A nanobody against PyrR, mutation by mutation

The nanobody covered a patch of the bifunctional protein PyrR from Actinomycetes where a helix, a strand and neighboring loops meet. This surface mixed nonpolar side chains and accessible backbone with charged arginines and aspartates. All structures and binding effects described here were computed, not measured.

Target sequence: MAPRSARAGAAGSGERELLVEADVARTIARMAHQIIEKTALDAPDAPHVVLLGIPTRGAPLARRLSAKIAEFTGVTIPTGTVDVTLYRDDLRRRPARPLEPTSLPAGGLDDALVVLVDDVLFSGRTVRAALDALRDHGRPAAVQLAVLIDRGHRELPIRADYVGKNVPTARSEEVSVRLAELDGADAVLLRRPDPRSSDTADPVGDGPSGDEAAGDTR

Starting nanobody: EVQLVESGGGVVQPGGSLRLSCAASGFTFSDYQMYWYRQAAGIERELIASIFYIGWTYYVKSVKGRFTISRDNSENTMYLQMNSLRAEDTGLYYCAKTEVNNGLLEPRPAGEIDYWGQGTLVTVSS

Computed backbone of the complex, before any changes:
């Protein structure tokens, strides 16, 4: 067995594992229970609930939540995605990538209880962009927010309704969510930048750092 | 300091109309969901309408179709247009907000409200 120096091999970065694979699974299961309880989606007069993932990692999280809800209740909650690319403020500085199209369940969003799903809540700007995008696709009865990680540092007055883990962070730290569907393994990592590095993108404030691939910009 | 100042209340006959205003200051108005509550004598405050910062609205059943909530973010003002007024609409009308937006667009119990205006009285009498 390799010595623990593999963890120390990331010492220059200060990387820590906040959630291992079992923690991610347990957290998603708990969030699914919370959604079931708060929405009463398994009751006779249940609302029309839909889960919409904010690409990229919100999409598999929404599907996992739907699968857990079905496992616990027998109720299949439709899932979809909401593309926020056209509502971001730095389209010209990103490498060219295809727009991830909005994919809505049959029946659309009118009178639905929409649960937006994202991996990391940071400034709240990605959530704001998702709400703006939803306006063009229907008129929900309510919107809730589920995030795996709330890392703080809100710039907008937004709070998630379902939080996997609240993680106090410095603004310069990065939170990385890895999901097997995209990254080969489930984990949540916290990386502290090298104190001698001046190229942490986060404090620049001018490049859009809200790339879905890196979660909520870090 | 957060301030919410209601105006526009008064006495009106059944079937009449009133328009209430809520002038807001001390926060970035365009970032917040805003609420109208009313309180009849001897009753707790009840939500009647809310408006999300992107313009989505919610109404309780008893006022839906008769009342219209709106906002003017450039004037930091929220409005409630009340039409087809009934005797049971009599009460104090309050403008309200929370410290953060939570349960976006959902109805919110009065106990979860962080800031209230002073209220403006609406009396519907024949």
């Amino acid at each position: 067995m390799a010595p623990r120096s593999a963890r120390a091999g990331a010492a220059g970065s200060g990387e820590r594992e906040l959630l291992v694979e079992a923690d991610v699974a347990r957290t998603i299961a708990r969030m699914a229970h919370q959604i079931i309880e708060k929405t009463a989606l398994d009751a006779p007069d249940a609302p029309h609930v839909v889960l919409l993932g904010i690409p990229t990692r919100g999409a598999p999280l929404a599907r996992r939540l739907s699968a857990k809800i079905a496992e616990f209740t027998g109720v299949t909650i439709p899932t979809g995605t909401v593309d926020v690319t056209l509502y971001r403020d730095d389209l010209r500085r990103r490498p060219a990538r295809p727009l991830e199209p909005t994919s809505l369940p049959a029946g659309g969003l009118d009178d639905a209880l929409v649960v937006l799903v994202d991996d990391v809540l940071f400034s709240g700007r990605t959530v704001r962009a998702a709400l703006d995008a939803l306006r063009d696709h229907g008129r929900p009865a309510a919107v809730q927010l589920a995030v795996l990680i709330d890392r703080g540092h809100r710039e907008l007055p937004i709070r998630a309704d379902y939080v996997g883990k609240n993680v106090p962070t410095a603004r310069s730290e990065e939170v990385s969510v890895r999901l097997a569907e995209l990254d080969g393994a489930d984990a949540v990592l916290l990386r502290r930048p090298d104190p001698r590095s001046s190229d942490t993108a986060d404090p620049v404030g001018d490049g859009p750092s809200g790339d879905e691939a890196a979660g909520d910009t870090r | 300091e957060v301030q919410l100042v209601e105006s526009g209340g008064g006495v009106v006959q059944p079937g009449g109309s009133l328009r209430l205003s809520c002038a807001a200051s001390g926060f970035t108005f365009s970032d917040y969901q805003m609420y109208w509550y009313r309180q009849a004598a001897g009753i707790e405050r009840e939500l009647i309408a809310s408006i999300f910062y992107i313009g989505w609205t919610y109404y309780v059943k008893s006022v839906k179709g008769r009342f219209t909530i709106s906002r003017d973010n450039s004037e930091n003002t929220m409005y409630l247009q009340m039409n087809s007024l009934r005797a049971e609409d009599t009460g104090l009308y309050y403008c309200a907000k929370t410290e953060v937006n939570n349960g976006l667009l959902e109805p919110r119990p009065a106990g979860e409200i962080d800031y209230w205006g002073q209220g403006t009285l609406v009396t519907v009498s024949s």

Residues are numbered sequentially along each chain, not by an antibody scheme. The binder's three recognition loops are CDR1, CDR2 and CDR3. Each trial mutated the best design so far, called the baseline, and was compared with it.

Trial 1. The Val100→Asp + Pro107→Leu variant's predicted grip was about as tight as before. In CDR3, Val100 had rested against target Pro157 and Arg159, whereas aspartate only grazed them, despite a charge complementary to arginine. Neither residue at binder position 107 made steady contact. The baseline stayed.

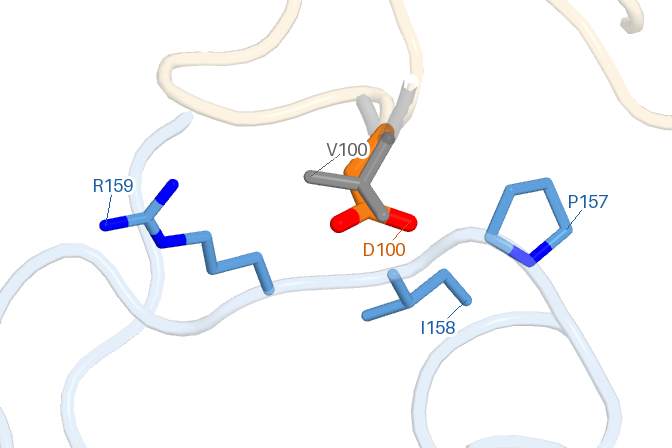
Val100→Asp beside target Pro157 and Arg159, with the old side chain gray, the new one orange and target residues blue. Here and below, any dashes link polar atoms that lie close in one sampled model; the text goes by what most predictions agree on, which may be fewer bonds.

Trial 2. With Tyr53→Leu + Glu106→Gln, the modelled interaction was essentially undisturbed. Leu53 in CDR2 kept tyrosine's contact with target Arg128 but lost Leu131. In CDR3, Gln106 gave up glutamate's packing against target Ala142 and hydrogen bond to Gln144. These losses seemed tolerable, but neither mutation was kept.

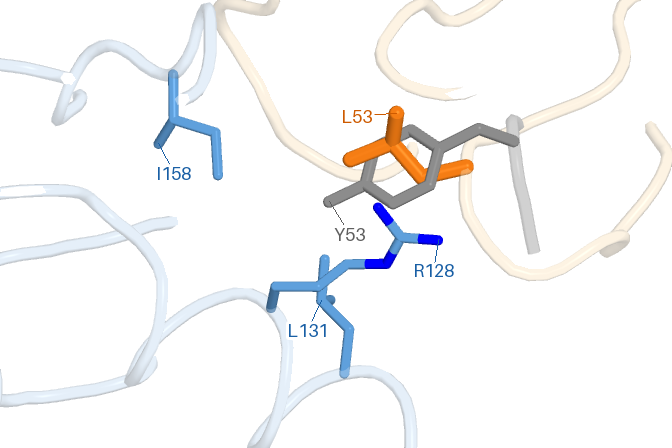
Tyr53→Leu beside target Arg128, Leu131 and Ile158.

Trial 3. Tyr53→Glu + Ile54→Leu appeared highly detrimental to predicted binding and was dropped. The original CDR2 pair had covered Arg128, Leu131 and Arg135 on the target helix. The variant could not be placed reliably, so a penalty for putting charge near target Leu131 was only a possibility.

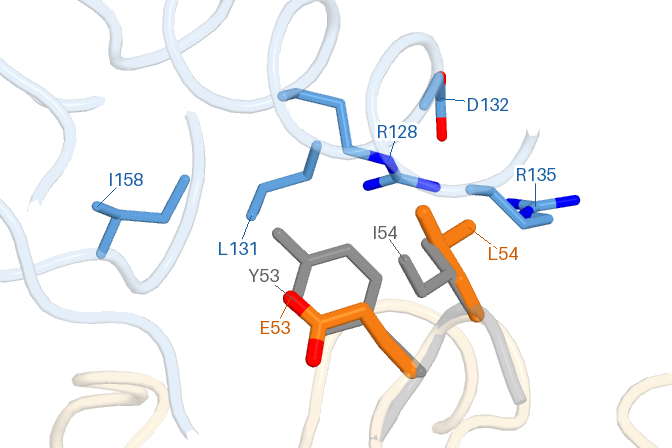
Tyr53→Glu + Ile54→Leu laid onto the baseline pose, near target Arg128, Leu131, Asp132 and Arg135.

Trial 4. In silico, the Tyr53→Met + Ile54→Gly variant's affinity declined sharply relative to the baseline, which was retained. No dependable pose emerged. Glycine removed the side chain that had leaned on target Arg135 and may have loosened CDR2, although methionine's effect could not be separated.

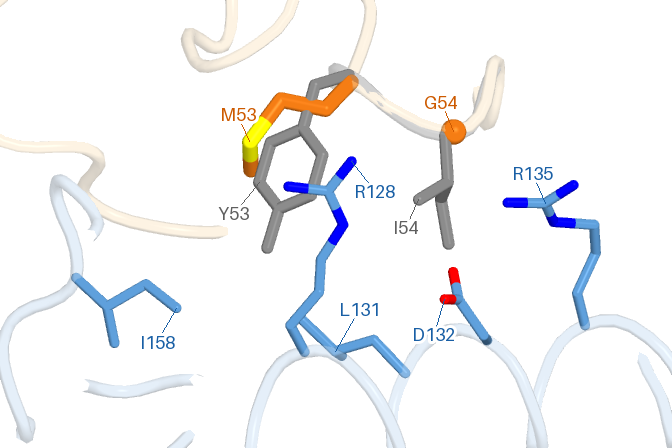
Tyr53→Met + Ile54→Gly laid onto the baseline pose, near target Arg128, Leu131 and Arg135.

Trial 5. According to the prediction, the Leu104→Val + Leu105→Ile variant bound worse than the baseline, and it was set aside. In CDR3, Leu104 had touched target Leu131 and Val143 and hydrogen-bonded to the latter backbone to backbone, while Leu105 lay against target Ala141 and Ala142. Side chains branching closer to the backbone may have fitted poorly, but the variant's placement was uncertain.

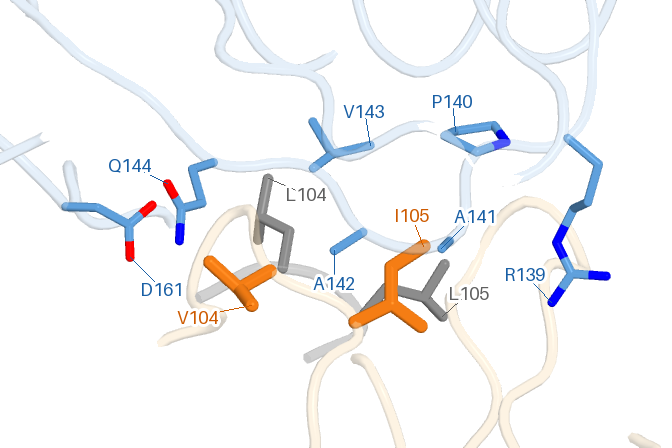
Leu104→Val + Leu105→Ile beside target Ala141, Ala142 and Val143.

Trial 6. Following Trp56→Glu + Thr57→Asp, the binder was predicted to bind far more weakly. Trp56 in CDR2 had spanned target Leu134, Arg135, Arg139, Pro140 and Val143, and Thr57 had made a backbone hydrogen bond to target Arg139. Two acids probably could not replace that broad packing, even near arginines. The variant lacked a reliable pose and was discarded.

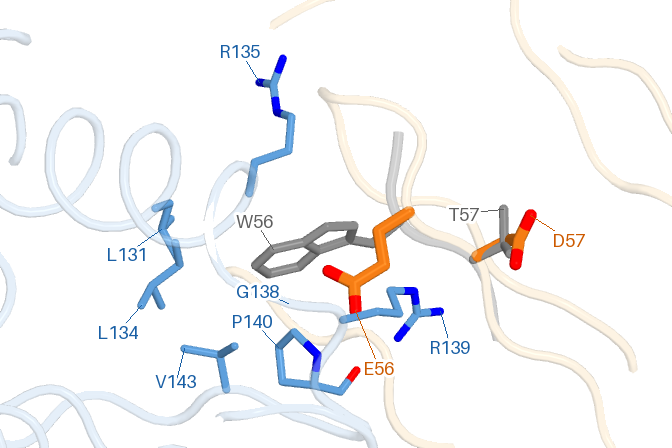
Trp56→Glu + Thr57→Asp laid onto the baseline pose, near target Leu134, Arg135, Arg139 and Pro140.

Trial 7. The Trp56→Val + Val100→Leu variant's computed grip was far looser than before, so the baseline stood. Its pose was unresolved. Since binder position 100 had already tolerated one change, losing Trp56 was the likelier cause: valine is nonpolar but cannot cover as much surface as an indole ring.

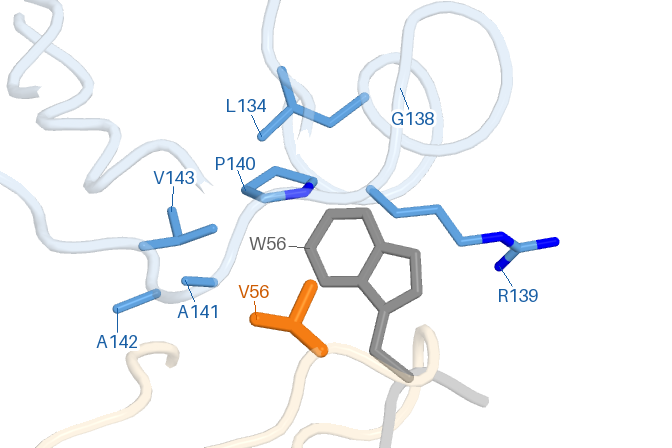
Trp56→Val beside target Leu134, Arg139, Pro140 and Val143.

Trial 8. Due to Val100→Asp + Asn102→Asp, the modelled interaction was undermined, and the pair was dropped. Both original residues had touched target Arg159, yet two acids yielded no trustworthy pose. Given trial 1, suspicion fell on Asp102 or on the combined negative charge.

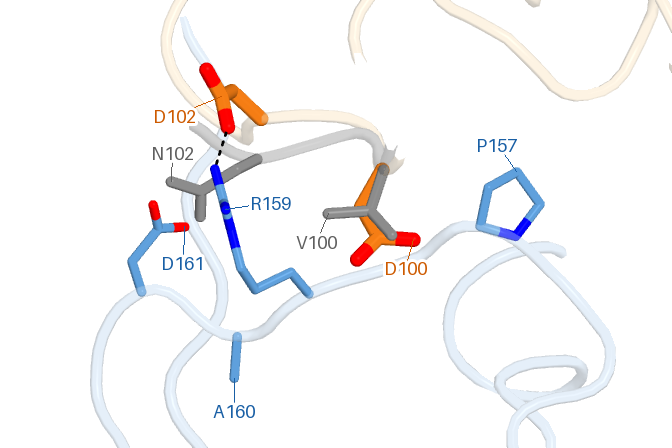
Val100→Asp + Asn102→Asp beside target Pro157, Arg159 and Asp161.

Trial 9. Tyr32→Trp + Asn101→Leu appeared inconsequential for predicted binding. In CDR1, Trp32 met target Pro157 as tyrosine had. Leu101 kept one backbone hydrogen bond to that proline but traded asparagine's other hydrogen bonds for packing against target Pro157 and Ile158. Elsewhere, binder Tyr53 gained hydrogen bonds while Asp31 and Trp56 lost some packing. These shifts may have cancelled out, and the baseline remained.

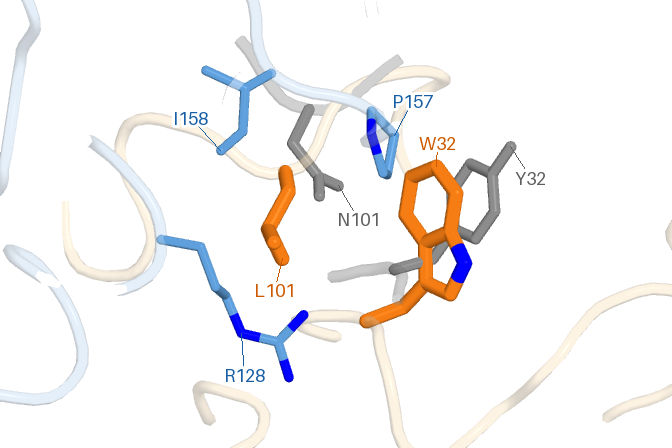
Tyr32→Trp + Asn101→Leu beside target Arg128, Pro157 and Ile158.

Trial 10. In silico, the Tyr53→Phe + Thr57→Trp variant's affinity improved greatly, making it the new baseline. Phe53 still touched target Arg128 but no longer Leu131. Trp57 preserved the backbone hydrogen bond to target Arg139 and added packing against it. Aromatic rings pair well with arginine, which offered a plausible explanation, though neither mutation was tested alone.

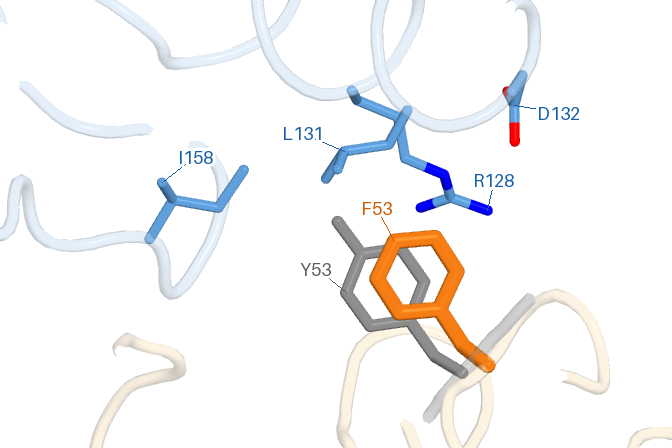
Tyr53→Phe beside target Arg128, Leu131 and Asp132.

Trial 11. According to the prediction, the Asn102→Ser + Leu105→Pro variant bound far worse than the baseline. Asn102 had contacted target Arg159, and Leu105 target Ala141. Proline restricts the backbone and may have disturbed the adjacent pairing of binder Leu104 with target Val143, but no reliable pose showed this. Neither mutation was kept.

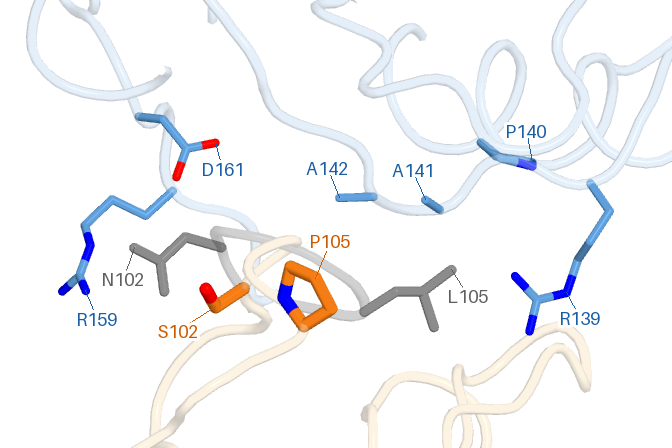
Asn102→Ser + Leu105→Pro laid onto the baseline pose, near target Ala141, Ala142 and Arg159.

Trial 12. Following Tyr32→Phe + Glu106→Asp, the binder was expected to bind much more weakly, and the baseline held. Phe32 retained contact with target Pro157, but Asp106 lost glutamate's contacts with target Ala142 and Gln144. Binder residues 101 to 103 also lost contacts with target Arg159 and Asp161, although Leu104 gained nonpolar partners. Because glutamine had been tolerated in trial 2, length at position 106 may have mattered more than charge.

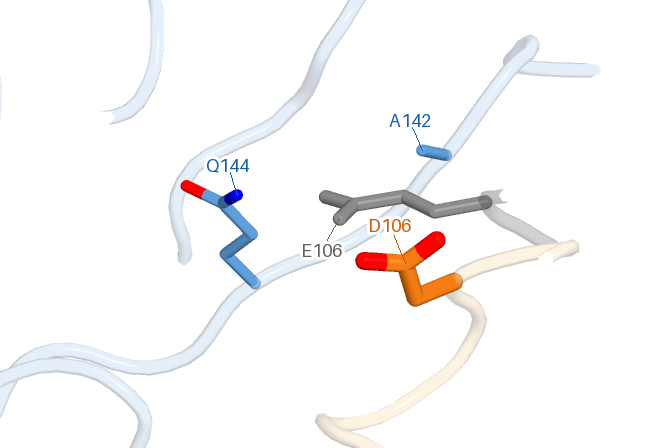
Glu106→Asp beside target Ala142 and Gln144.

Trial 13. The Phe53→Tyr + Leu104→Phe variant's predicted grip was tighter than before, and both mutations were carried forward. The restored Tyr53 still met target Arg128, and Phe104 kept leucine's contacts with target Leu131 and Val143. Binder Asn102 gained a hydrogen bond to target Asp161, but contacts at the mutated positions did not explain the improvement.

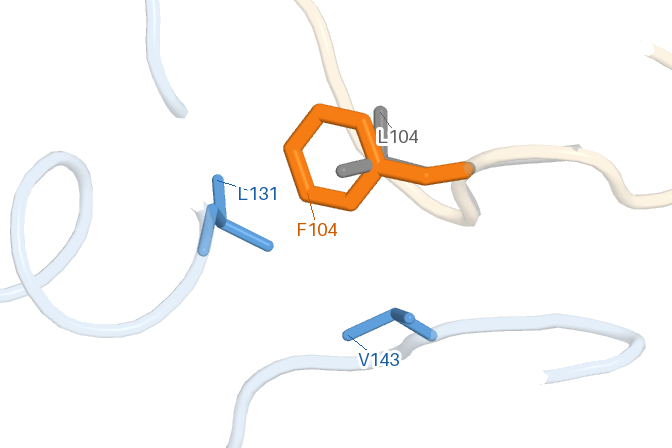
Leu104→Phe beside target Leu131 and Val143.

Trial 14. Due to Trp57→Gln + Leu105→Tyr, the computed interaction was severely undermined, and the pair was rejected. Gln57 kept the backbone hydrogen bond to target Arg139 but lost the packing. Whereas Leu105 had only brushed the target, Tyr105 reached its Gln144 and Asp161, while binder Glu106 and Gly103 lost contacts with those same residues. Either the missing indole or this competition could have been responsible.

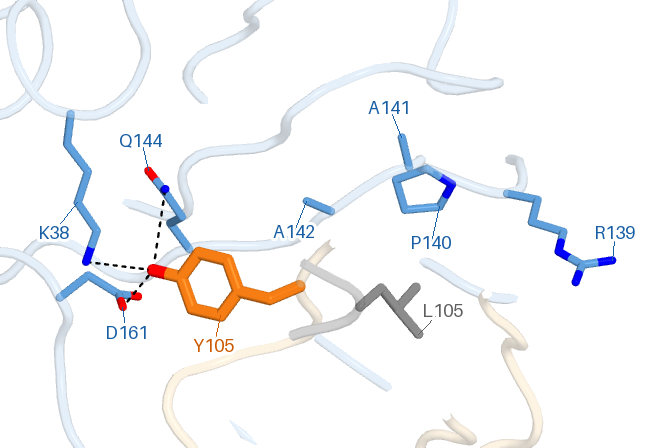
Leu105→Tyr beside target Ala141, Gln144 and Asp161.

Trial 15. Ile54→Leu + Phe104→Leu appeared beneficial to predicted binding and gave the new baseline. Ile54 had engaged only target Arg135; Leu54 lost a backbone hydrogen bond there but spread across Leu131, Asp132 and Arg135. Leu104 kept phenylalanine's contacts. Binder Leu105 regained target Ala141, while binder Tyr53 and Asn102 let go of target Arg128 and Asp161, respectively. Wider helix coverage may have helped, which also pointed to Glu53 as the likelier problem in trial 3.

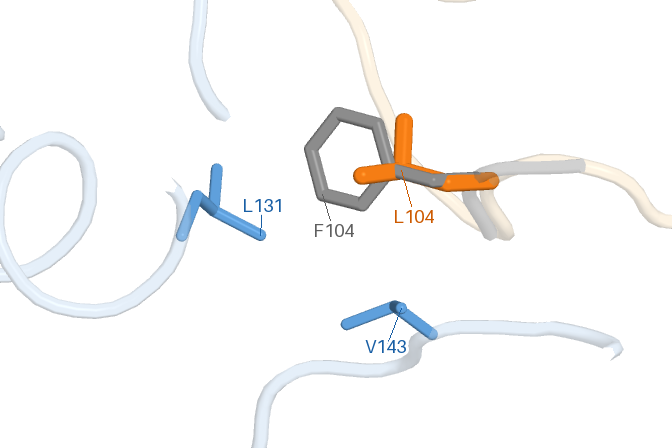
Phe104→Leu beside target Leu131 and Val143.

The best design overall came from trial 15: EVQLVESGGGVVQPGGSLRLSCAASGFTFSDYQMYWYRQAAGIERELIASIFYLGWWYYVKSVKGRFTISRDNSENTMYLQMNSLRAEDTGLYYCAKTEVNNGLLEPRPAGEIDYWGQGTLVTVSS

With positions 53 and 104 restored, it differed from the start only by Ile54→Leu + Thr57→Trp. It was predicted to bind far better than the start, with a confidently modelled interface.

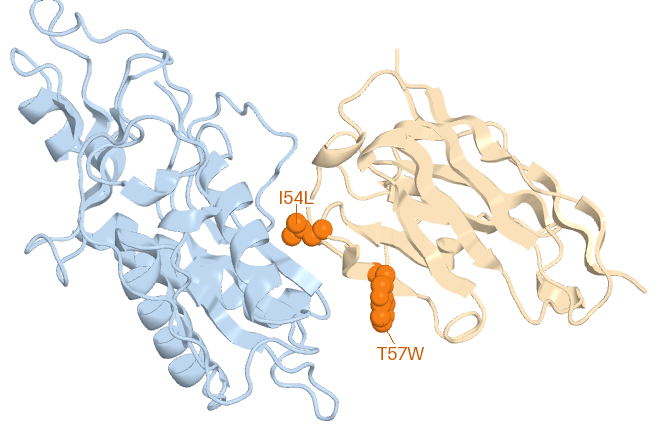
The final complex, with the target pale blue, the binder pale orange, and the Ile54→Leu and Thr57→Trp side chains as orange spheres.

Against this target, the predictions favored large, mostly nonpolar CDR2 side chains over the helix and following loop: Phe52 against target Leu131, Leu54 across Leu131, Asp132 and Arg135, and Trp56 among Leu134, Arg135, Pro140 and Val143. They also favored designs carrying Trp57, although its contact with target Arg139 was not evident in the final model. Binder position 53 accepted tyrosine, phenylalanine or leucine.

In CDR3, the favored designs paired backbones, binder Asn101 with target Pro157 and Arg159, and binder position 104 with target Val143. They carried leucine or phenylalanine at 104, leucine at 105 and a long polar side chain at 106. In CDR1, they retained an aromatic residue against target Pro157 and a salt bridge from binder Asp31, never mutated, to target Arg128.

Because mutations came in pairs, individual warnings remain inferences. The predictions disfavored variants with smaller replacements for Trp56 or Trp57, glutamate at 53, glycine at 54, valine at 104 with isoleucine at 105, proline at 105, or aspartate at 106. Adding acids near the target's arginines brought no predicted gain in any trial.